Reading substitutions in a nanobody against a DUF971 protein

The target, a DUF971 domain-containing protein from Paraburkholderia: MNPPEEVTLNSAAGILTLRWSATRTISLRGAVLRAACPCAACRQVRLSGRTVDVPQDVTLLDVQPVGRYGLQLAFADGHRRGIYPWSYLEGLGA

The starting nanobody (VHH): QVQLVESGGGSVQAGGSLRLSCVASGDISRFMGVGWFRQAPGKEREGVAALNTVNGRAYYADSVKGRFTVSLDNAKNTVYLQMNSLKPEDTALYYCAAFKGFRGLRGFGGDYSYWGQGTQVTVSA

Modelled complex:
Amino acid sequence: MNPPEEVTLNSAAGILTLRWSATRTISLRGAVLRAACPCAACRQVRLSGRTVDVPQDVTLLDVQPVGRYGLQLAFADGHRRGIYPWSYLEGLGA
Amino acid sequence: QVQLVESGGGSVQAGGSLRLSCVASGDISRFMGVGWFRQAPGKEREGVAALNTVNGRAYYADSVKGRFTVSLDNAKNTVYLQMNSLKPEDTALYYCAAFKGFRGLRGFGGDYSYWGQGTQVTVSA
């Protein structure tokens, strides 16, 4: 999956916006991203049939690229272990 | 947290060249965007050149396309701006910036941006 052309973090809204092209743009709220965190612990919760317990309206605080692979995200609840591949992020917005 | 320190500014005659350097105190590759902005007296700060650090694509203001080149040396934690064919209208204080996101030449404010103190470029007719 190619990296997006633009990555925007709207701090007031806590929205991550990714644009691959003029017609392929997605926006994801912090709570959606936090609930979908693909780190080992969060994945294990989902595999056990439970849902990840996410604080209401948790804010996305920080993003960092991991090579060309994806983004590491940090949230206001202190959770920062998730690395989100670009294809995973795109799928969350579908 | 990162500190950015620009160097390479100075005075040059029109048609000349300068190369600006911006050394970062931390791992610059952790930022999605790096770039150069400039502010002439009495004008708003404008984006000059920006680099998406993940896909390597560069973006330039129309006024500098073909004359300026932005690049990044990850090993040296340094962002460069090669400025050729300089014109008096290029006279400005040039700032290096690093961003946690990337949106071309528009940049970011607040906690998503880090800025140097600027280096003066003066181009005489």
């Amino acid at each position: 999956m190619n990296p997006p052309e633009e990555v925007t973090l709207n701090s007031a809204a806590g929205i991550l916006t990714l644009r691959w092209s003029a017609t392929r743009t997605i926006s994801l709220r912090g709570a959606v991203l936090r609930a979908a965190c693909p780190c080992a612990a969060c994945r294990q919760v989902r595999l056990s049939g439970r849902t990840v317990d996410v604080p209401q309206d948790v804010t996305l605080l920080d993003v960092q690229p991991v090579g060309r692979y994806g983004l590491q995200l940090a949230f206001a609840d202190g959770h920062r272990r998730g690395i989100y591949p670009w294809s995973y992020l795109e799928g969350l917005g579908a | 947290q990162v500190q950015l320190v620009e160097s390479g500014g100075g005075s040059v005659q029109a048609g000349g060249s300068l190369r600006l350097s911006c050394v970062a105190s931390g791992d610059i590759s952790r930022f999605m965007g790096v770039g150069w902005f400039r502010q002439a007296p009495g004008k708003e700060r404008e984006g000059v050149a920006a680099l998406n650090t993940v896909n390597g694509r560069a973006y330039y203001a129309d006024s500098v396309k073909g004359r300026f080149t932005v690049s990044l040396d990850n090993a040296k934690n340094t962002v460069y701006l090669q400025m050729n064919s300089l014109k008096p209208e290029d006279t400005a204080l040039y700032y290096c910036a690093a961003f946690k996101g990337f949106r071309g030449l528009r940049g970011f404010g607040g906690d998503y941006s880090y800025w140097g103190q600027g280096t003066q470029v003066t181009v005489s007719a």

The site spans the target's stretch from Pro3 to Ser11, a second stretch from Leu61 to Arg68, and Leu71 and Trp86. Much of it is strand, mixing acidic and nonpolar side chains. Numbering is sequential along each chain, not an antibody scheme.

Nothing here is measured in a lab: structures and outcomes alike are computed predictions. Each variant is compared with the parent sequence, the best design so far, which stays in place unless a variant beats it.

Problem: Does G101Y, in CDR3, make this binder stickier to the target?

Solution: No, it is predicted to be far less sticky. Gly101 only grazes target Val7, and with tyrosine the model cannot place the binder reliably. There is probably no room for a ring so near the strand.

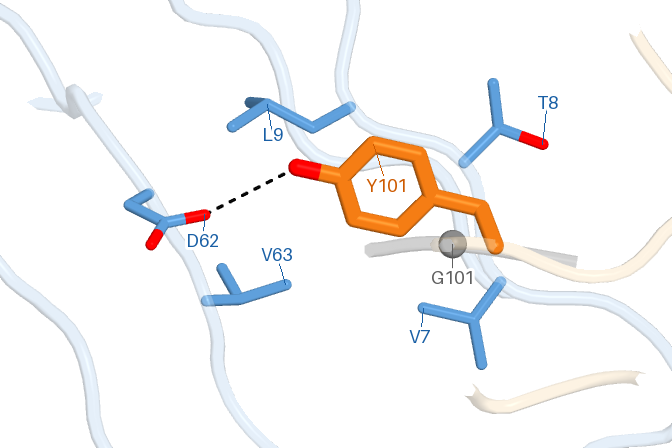
G101Y near target Val7, Thr8 and Leu9, with the old side chain gray, the new one orange and target residues blue. Throughout, dashed lines are the polar contacts of just the one model drawn; the text follows the consensus of the predictions, so the two can differ.

Problem: How does N55I, in CDR2, fare against the parent sequence?

Solution: It fares far worse in the prediction. Asn55 hydrogen-bonds to target Glu5, whereas the isoleucine variant has no dependable binding mode. A wholly nonpolar side chain may suit this acidic neighbor poorly.

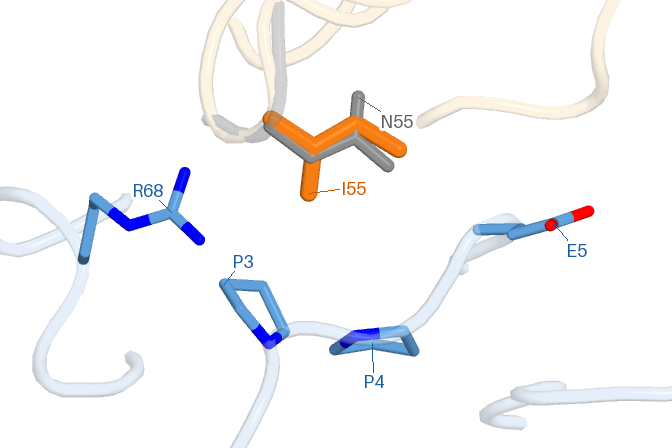
N55I near target Pro3, Pro4, Glu5 and Arg68.

Problem: Does the variant with Y59L in CDR2 and G104P in CDR3 gain or lose affinity?

Solution: It loses predicted affinity. Pro104 rests against target Glu6, which glycine hardly reaches, but Leu59 gives up tyrosine's hydrogen bond to target Glu5. Binder Lys100 and Phe108 also lose packing, despite new contacts elsewhere. Neither substitution can be blamed alone.

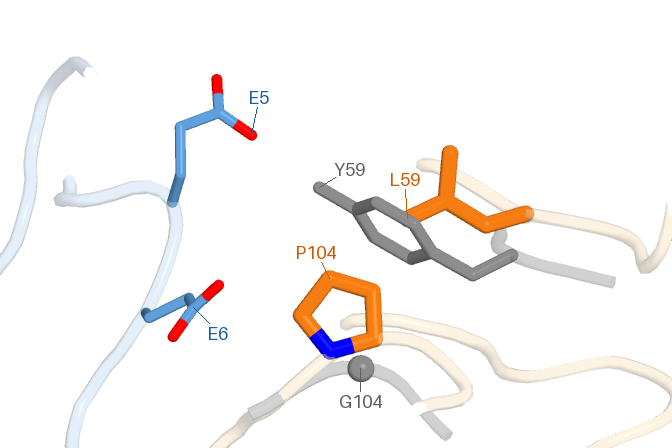
Y59L and G104P with target Glu5 and Glu6.

Problem: Does K100Y, in CDR3, make the binder stickier?

Solution: No, it is modelled as far less sticky. Lys100 lies against target Asp62 and forms a salt bridge with it; with tyrosine, no convincing complex emerges. A flexible, positive side chain seems to suit that spot better than a neutral ring.

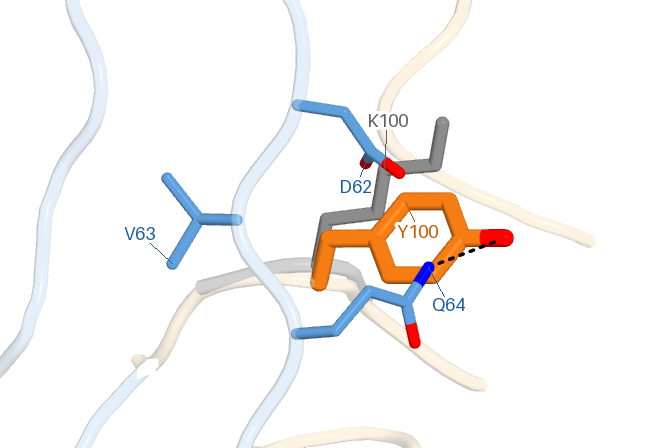
K100Y near target Asp62, Val63 and Gln64.

Problem: How does N55R fare?

Solution: Its predicted binding is about equal. Arginine replaces asparagine's hydrogen bond to target Glu5 with a salt bridge, packs against Glu5 and Pro3, and hydrogen-bonds to the Pro3 backbone. The extra contacts bring no clear gain, perhaps because binder Arg57 already pairs with Glu5.

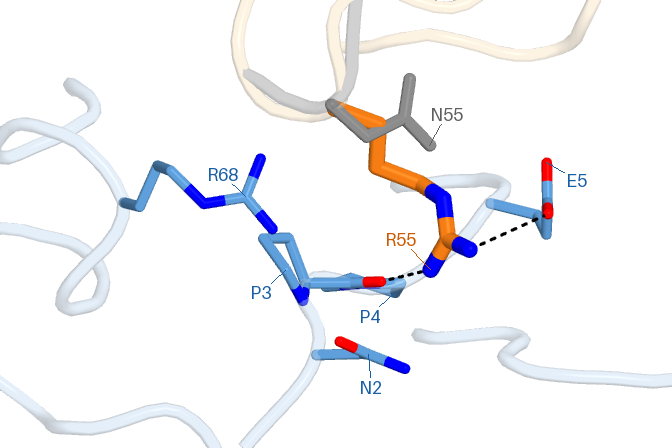
N55R near target Pro3, Pro4 and Glu5.

Problem: Does Y112G, in CDR3, gain or lose affinity?

Solution: It loses computed affinity. Tyr112 covers target Leu9 and Ser11, while glycine holds no lasting contact. Binder Asp111 picks up hydrogen bonds to Ser11, apparently too little to compensate, and binder Phe108 slips off target Thr8.

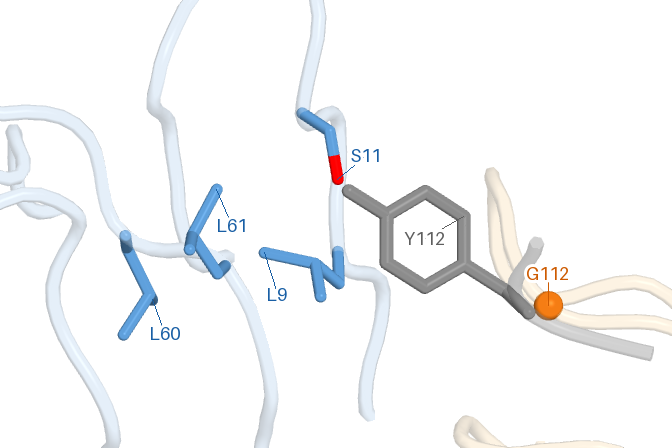
Y112G near target Leu9, Ser11 and Leu61.

Problem: Does Y112N make the binder stickier?

Solution: Yes, it is predicted to be stickier. In place of the ring's packing, asparagine hydrogen-bonds to target Ser11 and the Leu9 backbone. Set beside glycine, this suggests that well-placed polar groups matter more here than bulk. Y112N joins the parent sequence.

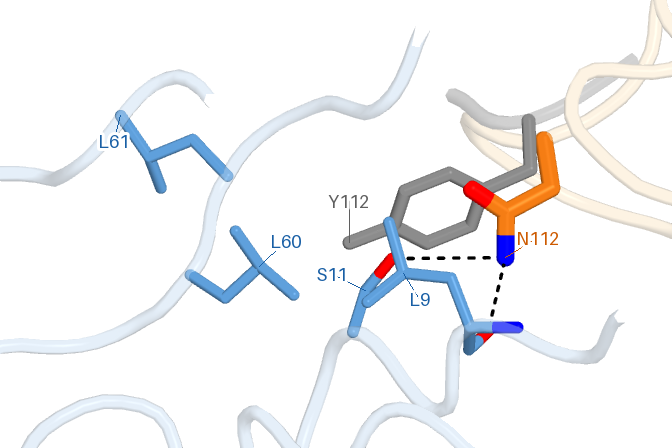
Y112N near target Leu9, Ser11 and Leu61.

Problem: How does F102Y, in CDR3, fare?

Solution: It fares worse in the model. Both residues make the same backbone-to-backbone hydrogen bond with target Val7, so the contacts do not explain the cost of the added hydroxyl.

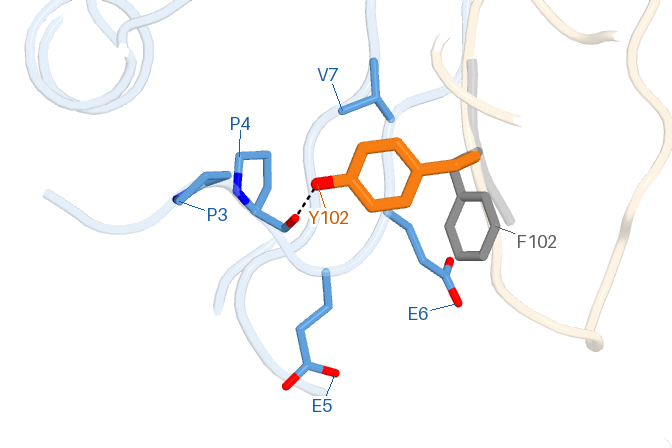
F102Y beside target residues Pro3 through Val7.

Problem: Does the variant with F31M in CDR1 and N52R in CDR2 gain or lose affinity?

Solution: It loses predicted affinity. Binder position 31 only brushes target Pro65 either way. Asn52 now lightly touches target Pro4 and Glu5, whereas Arg52 forms a salt bridge with Glu5 and hydrogen-bonds to the Pro3 and Pro4 backbone. However, binder Val54 loses its backbone hydrogen bond to target Arg68. Arginine may displace the loop, though the two substitutions are not separated.

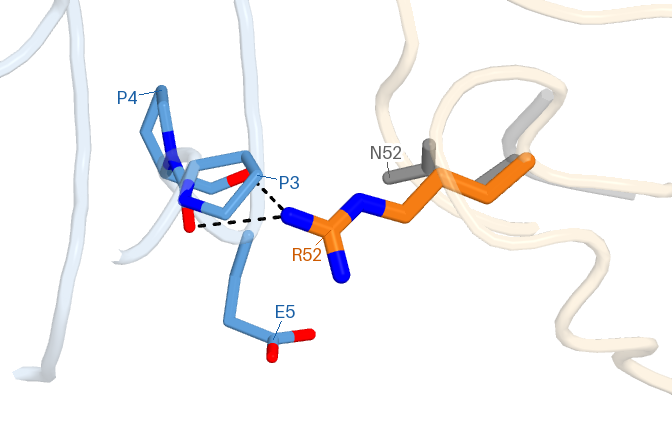
N52R with target Pro3, Pro4 and Glu5.

Problem: Does N55T together with D111S, in CDR3, make the binder stickier?

Solution: Yes, the pair is predicted to be stickier. Asn55 by now only skims the target, while Thr55 packs against target Pro3. Ser111 just reaches target Ser11, where aspartate has no stable contact. Binder Asn52 regains a hydrogen bond to the target's Glu5 backbone, and binder Val54 packs against target Arg68. Threonine may offer packing while keeping the polarity isoleucine lacks, but the credit belongs to the pair. Both substitutions join the parent sequence.

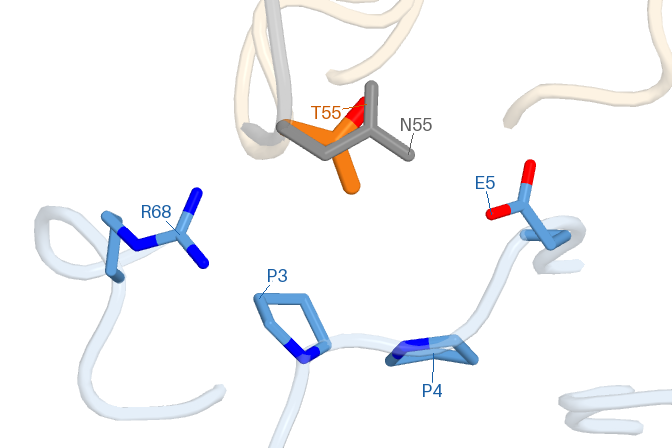
N55T near target Pro3, Pro4, Glu5 and Arg68.

Problem: How does F102P fare?

Solution: It fares far worse, with no trustworthy complex predicted. Phe102 pairs its backbone with that of target Val7. Proline lacks an amide hydrogen and restricts the backbone, so it probably disrupts this pairing.

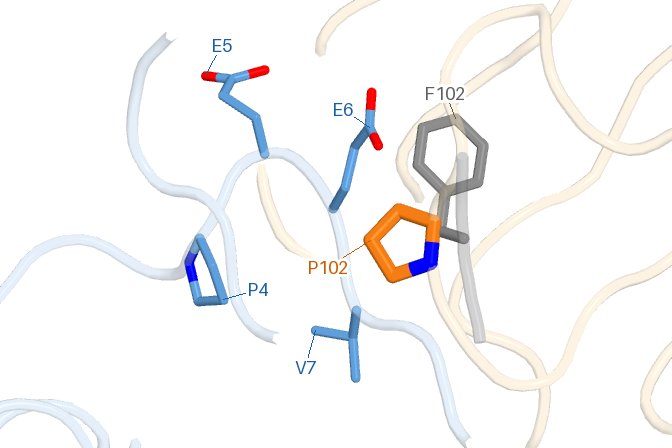
F102P beside target residues Pro4 through Val7.

Problem: Does M32Y, in CDR1, gain or lose affinity?

Solution: It gains computed affinity. Met32 sits against target Val7, Pro65 and Trp86. Tyrosine keeps these, adds Leu71 and hydrogen-bonds to the target's Pro4 backbone, as binder Asn52 now does too. The ring appears to fill a nonpolar hollow while its hydroxyl finds a partner at the edge. M32Y joins the parent sequence.

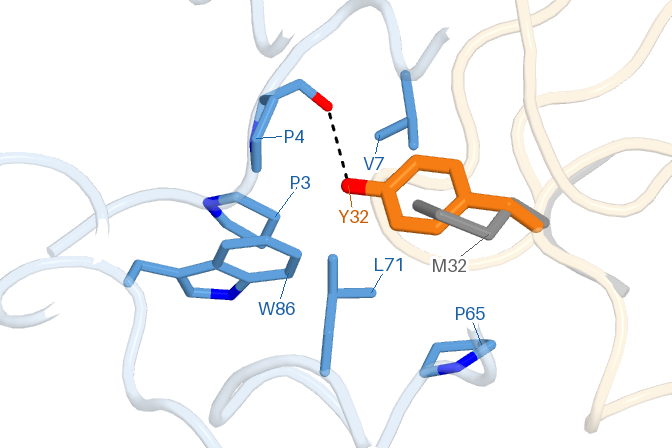
M32Y among target Pro4, Val7, Pro65, Leu71 and Trp86.

Problem: Does N52I together with V54R, both in CDR2, make the binder stickier?

Solution: No, it is predicted to be far less sticky, and its placement becomes uncertain. Asn52 hydrogen-bonds to the target backbone at Pro4 and Glu5, which isoleucine's side chain cannot do. Val54 nestles against target Pro3, Pro65 and Arg68, where a long, positive arginine may clash or be repelled. Either substitution could be responsible.

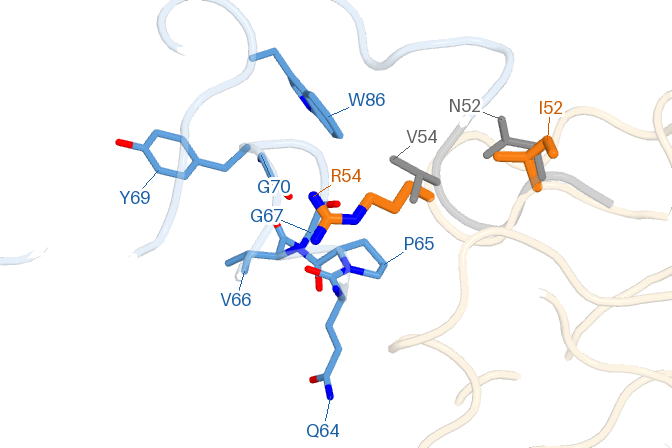
The N52I and V54R variant laid onto the parent's pose, near target Pro65, Gly67 and Trp86.

Problem: How does G101I fare?

Solution: It fares far worse in the prediction. Isoleucine packs against target Val7 and Thr8, more than glycine does, but binder Asn112 loses its hydrogen bonds to target Leu9 and Ser11. As with tyrosine, bulk here probably pushes CDR3 out of position.

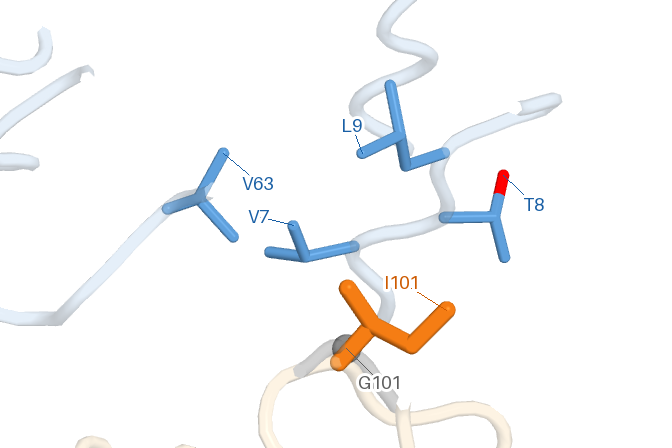
G101I near target Val7, Thr8, Leu9 and Val63.

Problem: Does F108L, in CDR3, gain or lose affinity?

Solution: Neither; predicted affinity is about unchanged. Leucine rests on target Thr8 as phenylalanine does, and binder Arg103 joins it there. An aromatic ring seems unnecessary.

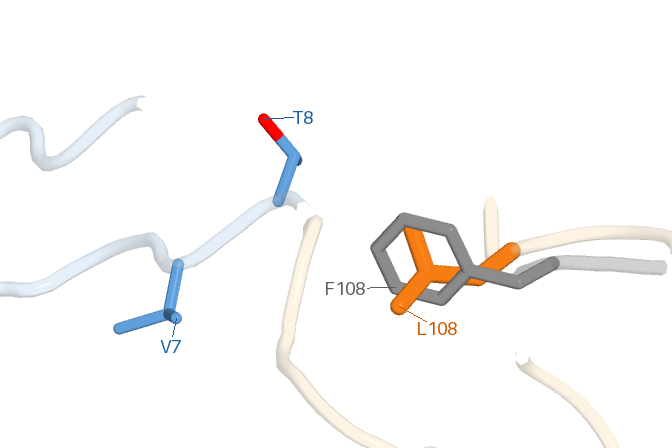
F108L with target Val7 and Thr8.

Problem: Does Y32F make the binder stickier?

Solution: No, it is modelled as less sticky. Phenylalanine keeps the packing against target Val7, Pro65, Leu71 and Trp86, and touches Pro4, but cannot hydrogen-bond to the Pro4 backbone. Since only the hydroxyl is removed, that bond very likely contributes.

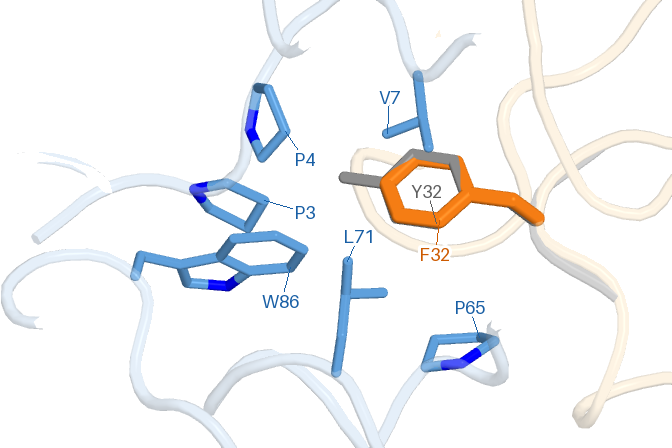
Y32F among target Pro4, Val7, Pro65, Leu71 and Trp86.

Problem: How does Y32L together with V54I fare?

Solution: It is predicted to fare far worse. Leu32 keeps target Val7 and Pro65 and picks up Val63 and Gln64, but loses Leu71, Trp86 and the bond to Pro4. Ile54 keeps valine's contacts and adds target Trp86, while binder Asn52 loses its hydrogen bonds to the target backbone. An underfilled hollow and a shifted CDR2 may both contribute.

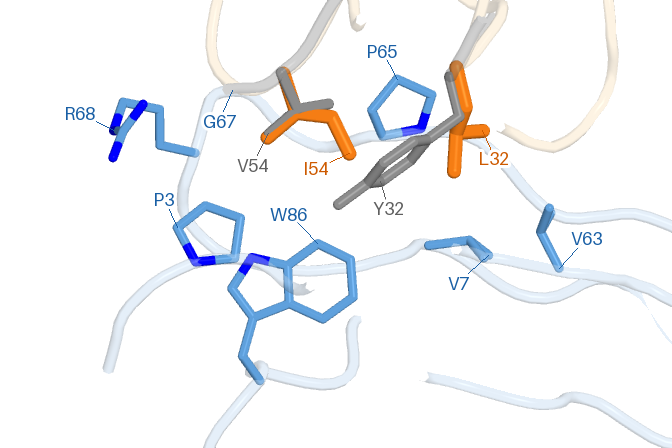
Y32L and V54I near target Val7, Pro65, Arg68 and Trp86.

Problem: Does R57Q, in CDR2, gain or lose affinity?

Solution: Neither; computed affinity stays about the same. Arginine's salt bridge to target Glu5 gives way to packing by Gln57 and binder Tyr59, and binder Asn52 loses its bond to target Pro4. The charge pair appears dispensable, perhaps because it is exposed to water.

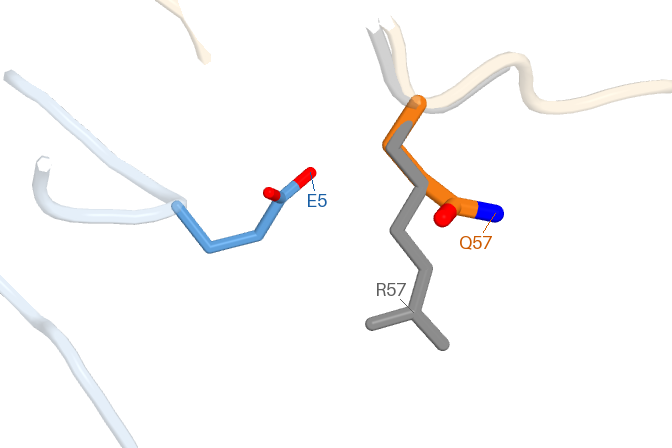
R57Q with target Glu5.

Problem: Does F108M make the binder stickier?

Solution: No, it is predicted to be about equally sticky. Methionine takes over the packing on target Thr8. Binder Arg30 gains a salt bridge to target Asp62 and binder Asn112 packs against target Leu9, without clear benefit. Like leucine, methionine seems to supply enough nonpolar surface.

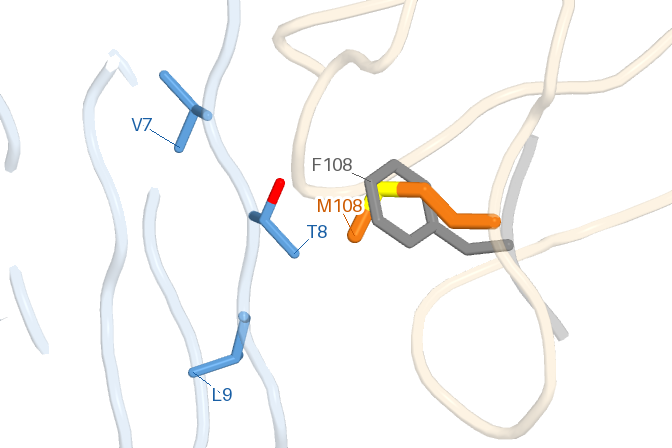
F108M near target Val7, Thr8 and Leu9.

The best design overall carries M32Y, N55T, D111S and Y112N. It is predicted to bind far better than the starting nanobody, with a confidently modelled interface.

Its sequence: QVQLVESGGGSVQAGGSLRLSCVASGDISRFYGVGWFRQAPGKEREGVAALNTVTGRAYYADSVKGRFTVSLDNAKNTVYLQMNSLKPEDTALYYCAAFKGFRGLRGFGGSNSYWGQGTQVTVSA

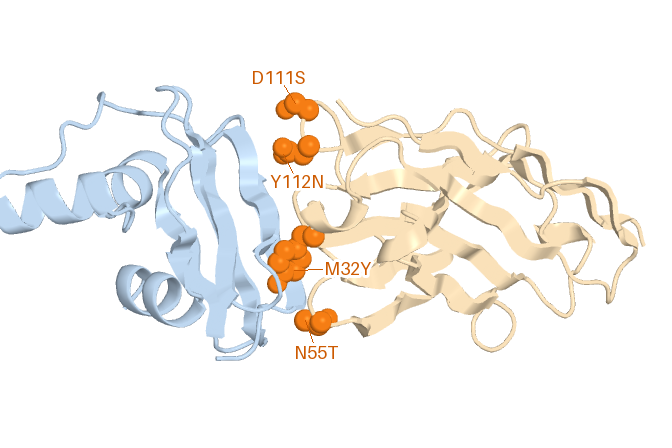
The final complex, with the target pale blue, the binder pale orange and side chains that differ from the start as orange spheres.

The predictions favor a binder that hydrogen-bonds to the target's exposed backbone while filling the nonpolar patch beside it. Binder position 32 does both with tyrosine, covering target Val7, Pro65, Leu71 and Trp86 and bonding to Pro4. Along the same target stretch, binder Asn52 bonds to the Pro4 and Glu5 backbone, Phe102 pairs with Val7, and Asn112 bonds to Leu9 and Ser11.

Around these, the predictions favor binder Lys100 beside target Asp62, glycine at 101, and compact Val54 against target Pro3, Pro65 and Arg68. Binder Thr55 and Ser111 are supported only as a pair. Position 108 accepts phenylalanine, leucine or methionine over target Thr8, and position 57 accepts arginine or glutamine.

The predictions disfavor bulk at binder position 101, proline or tyrosine at 102, tyrosine at 100, isoleucine at 55, glycine at 112 and loss of the hydroxyl at 32. Extra salt bridges to target Glu5 bring no predicted gain in these variants, and new contacts deserve caution whenever they come at the cost of backbone hydrogen bonds.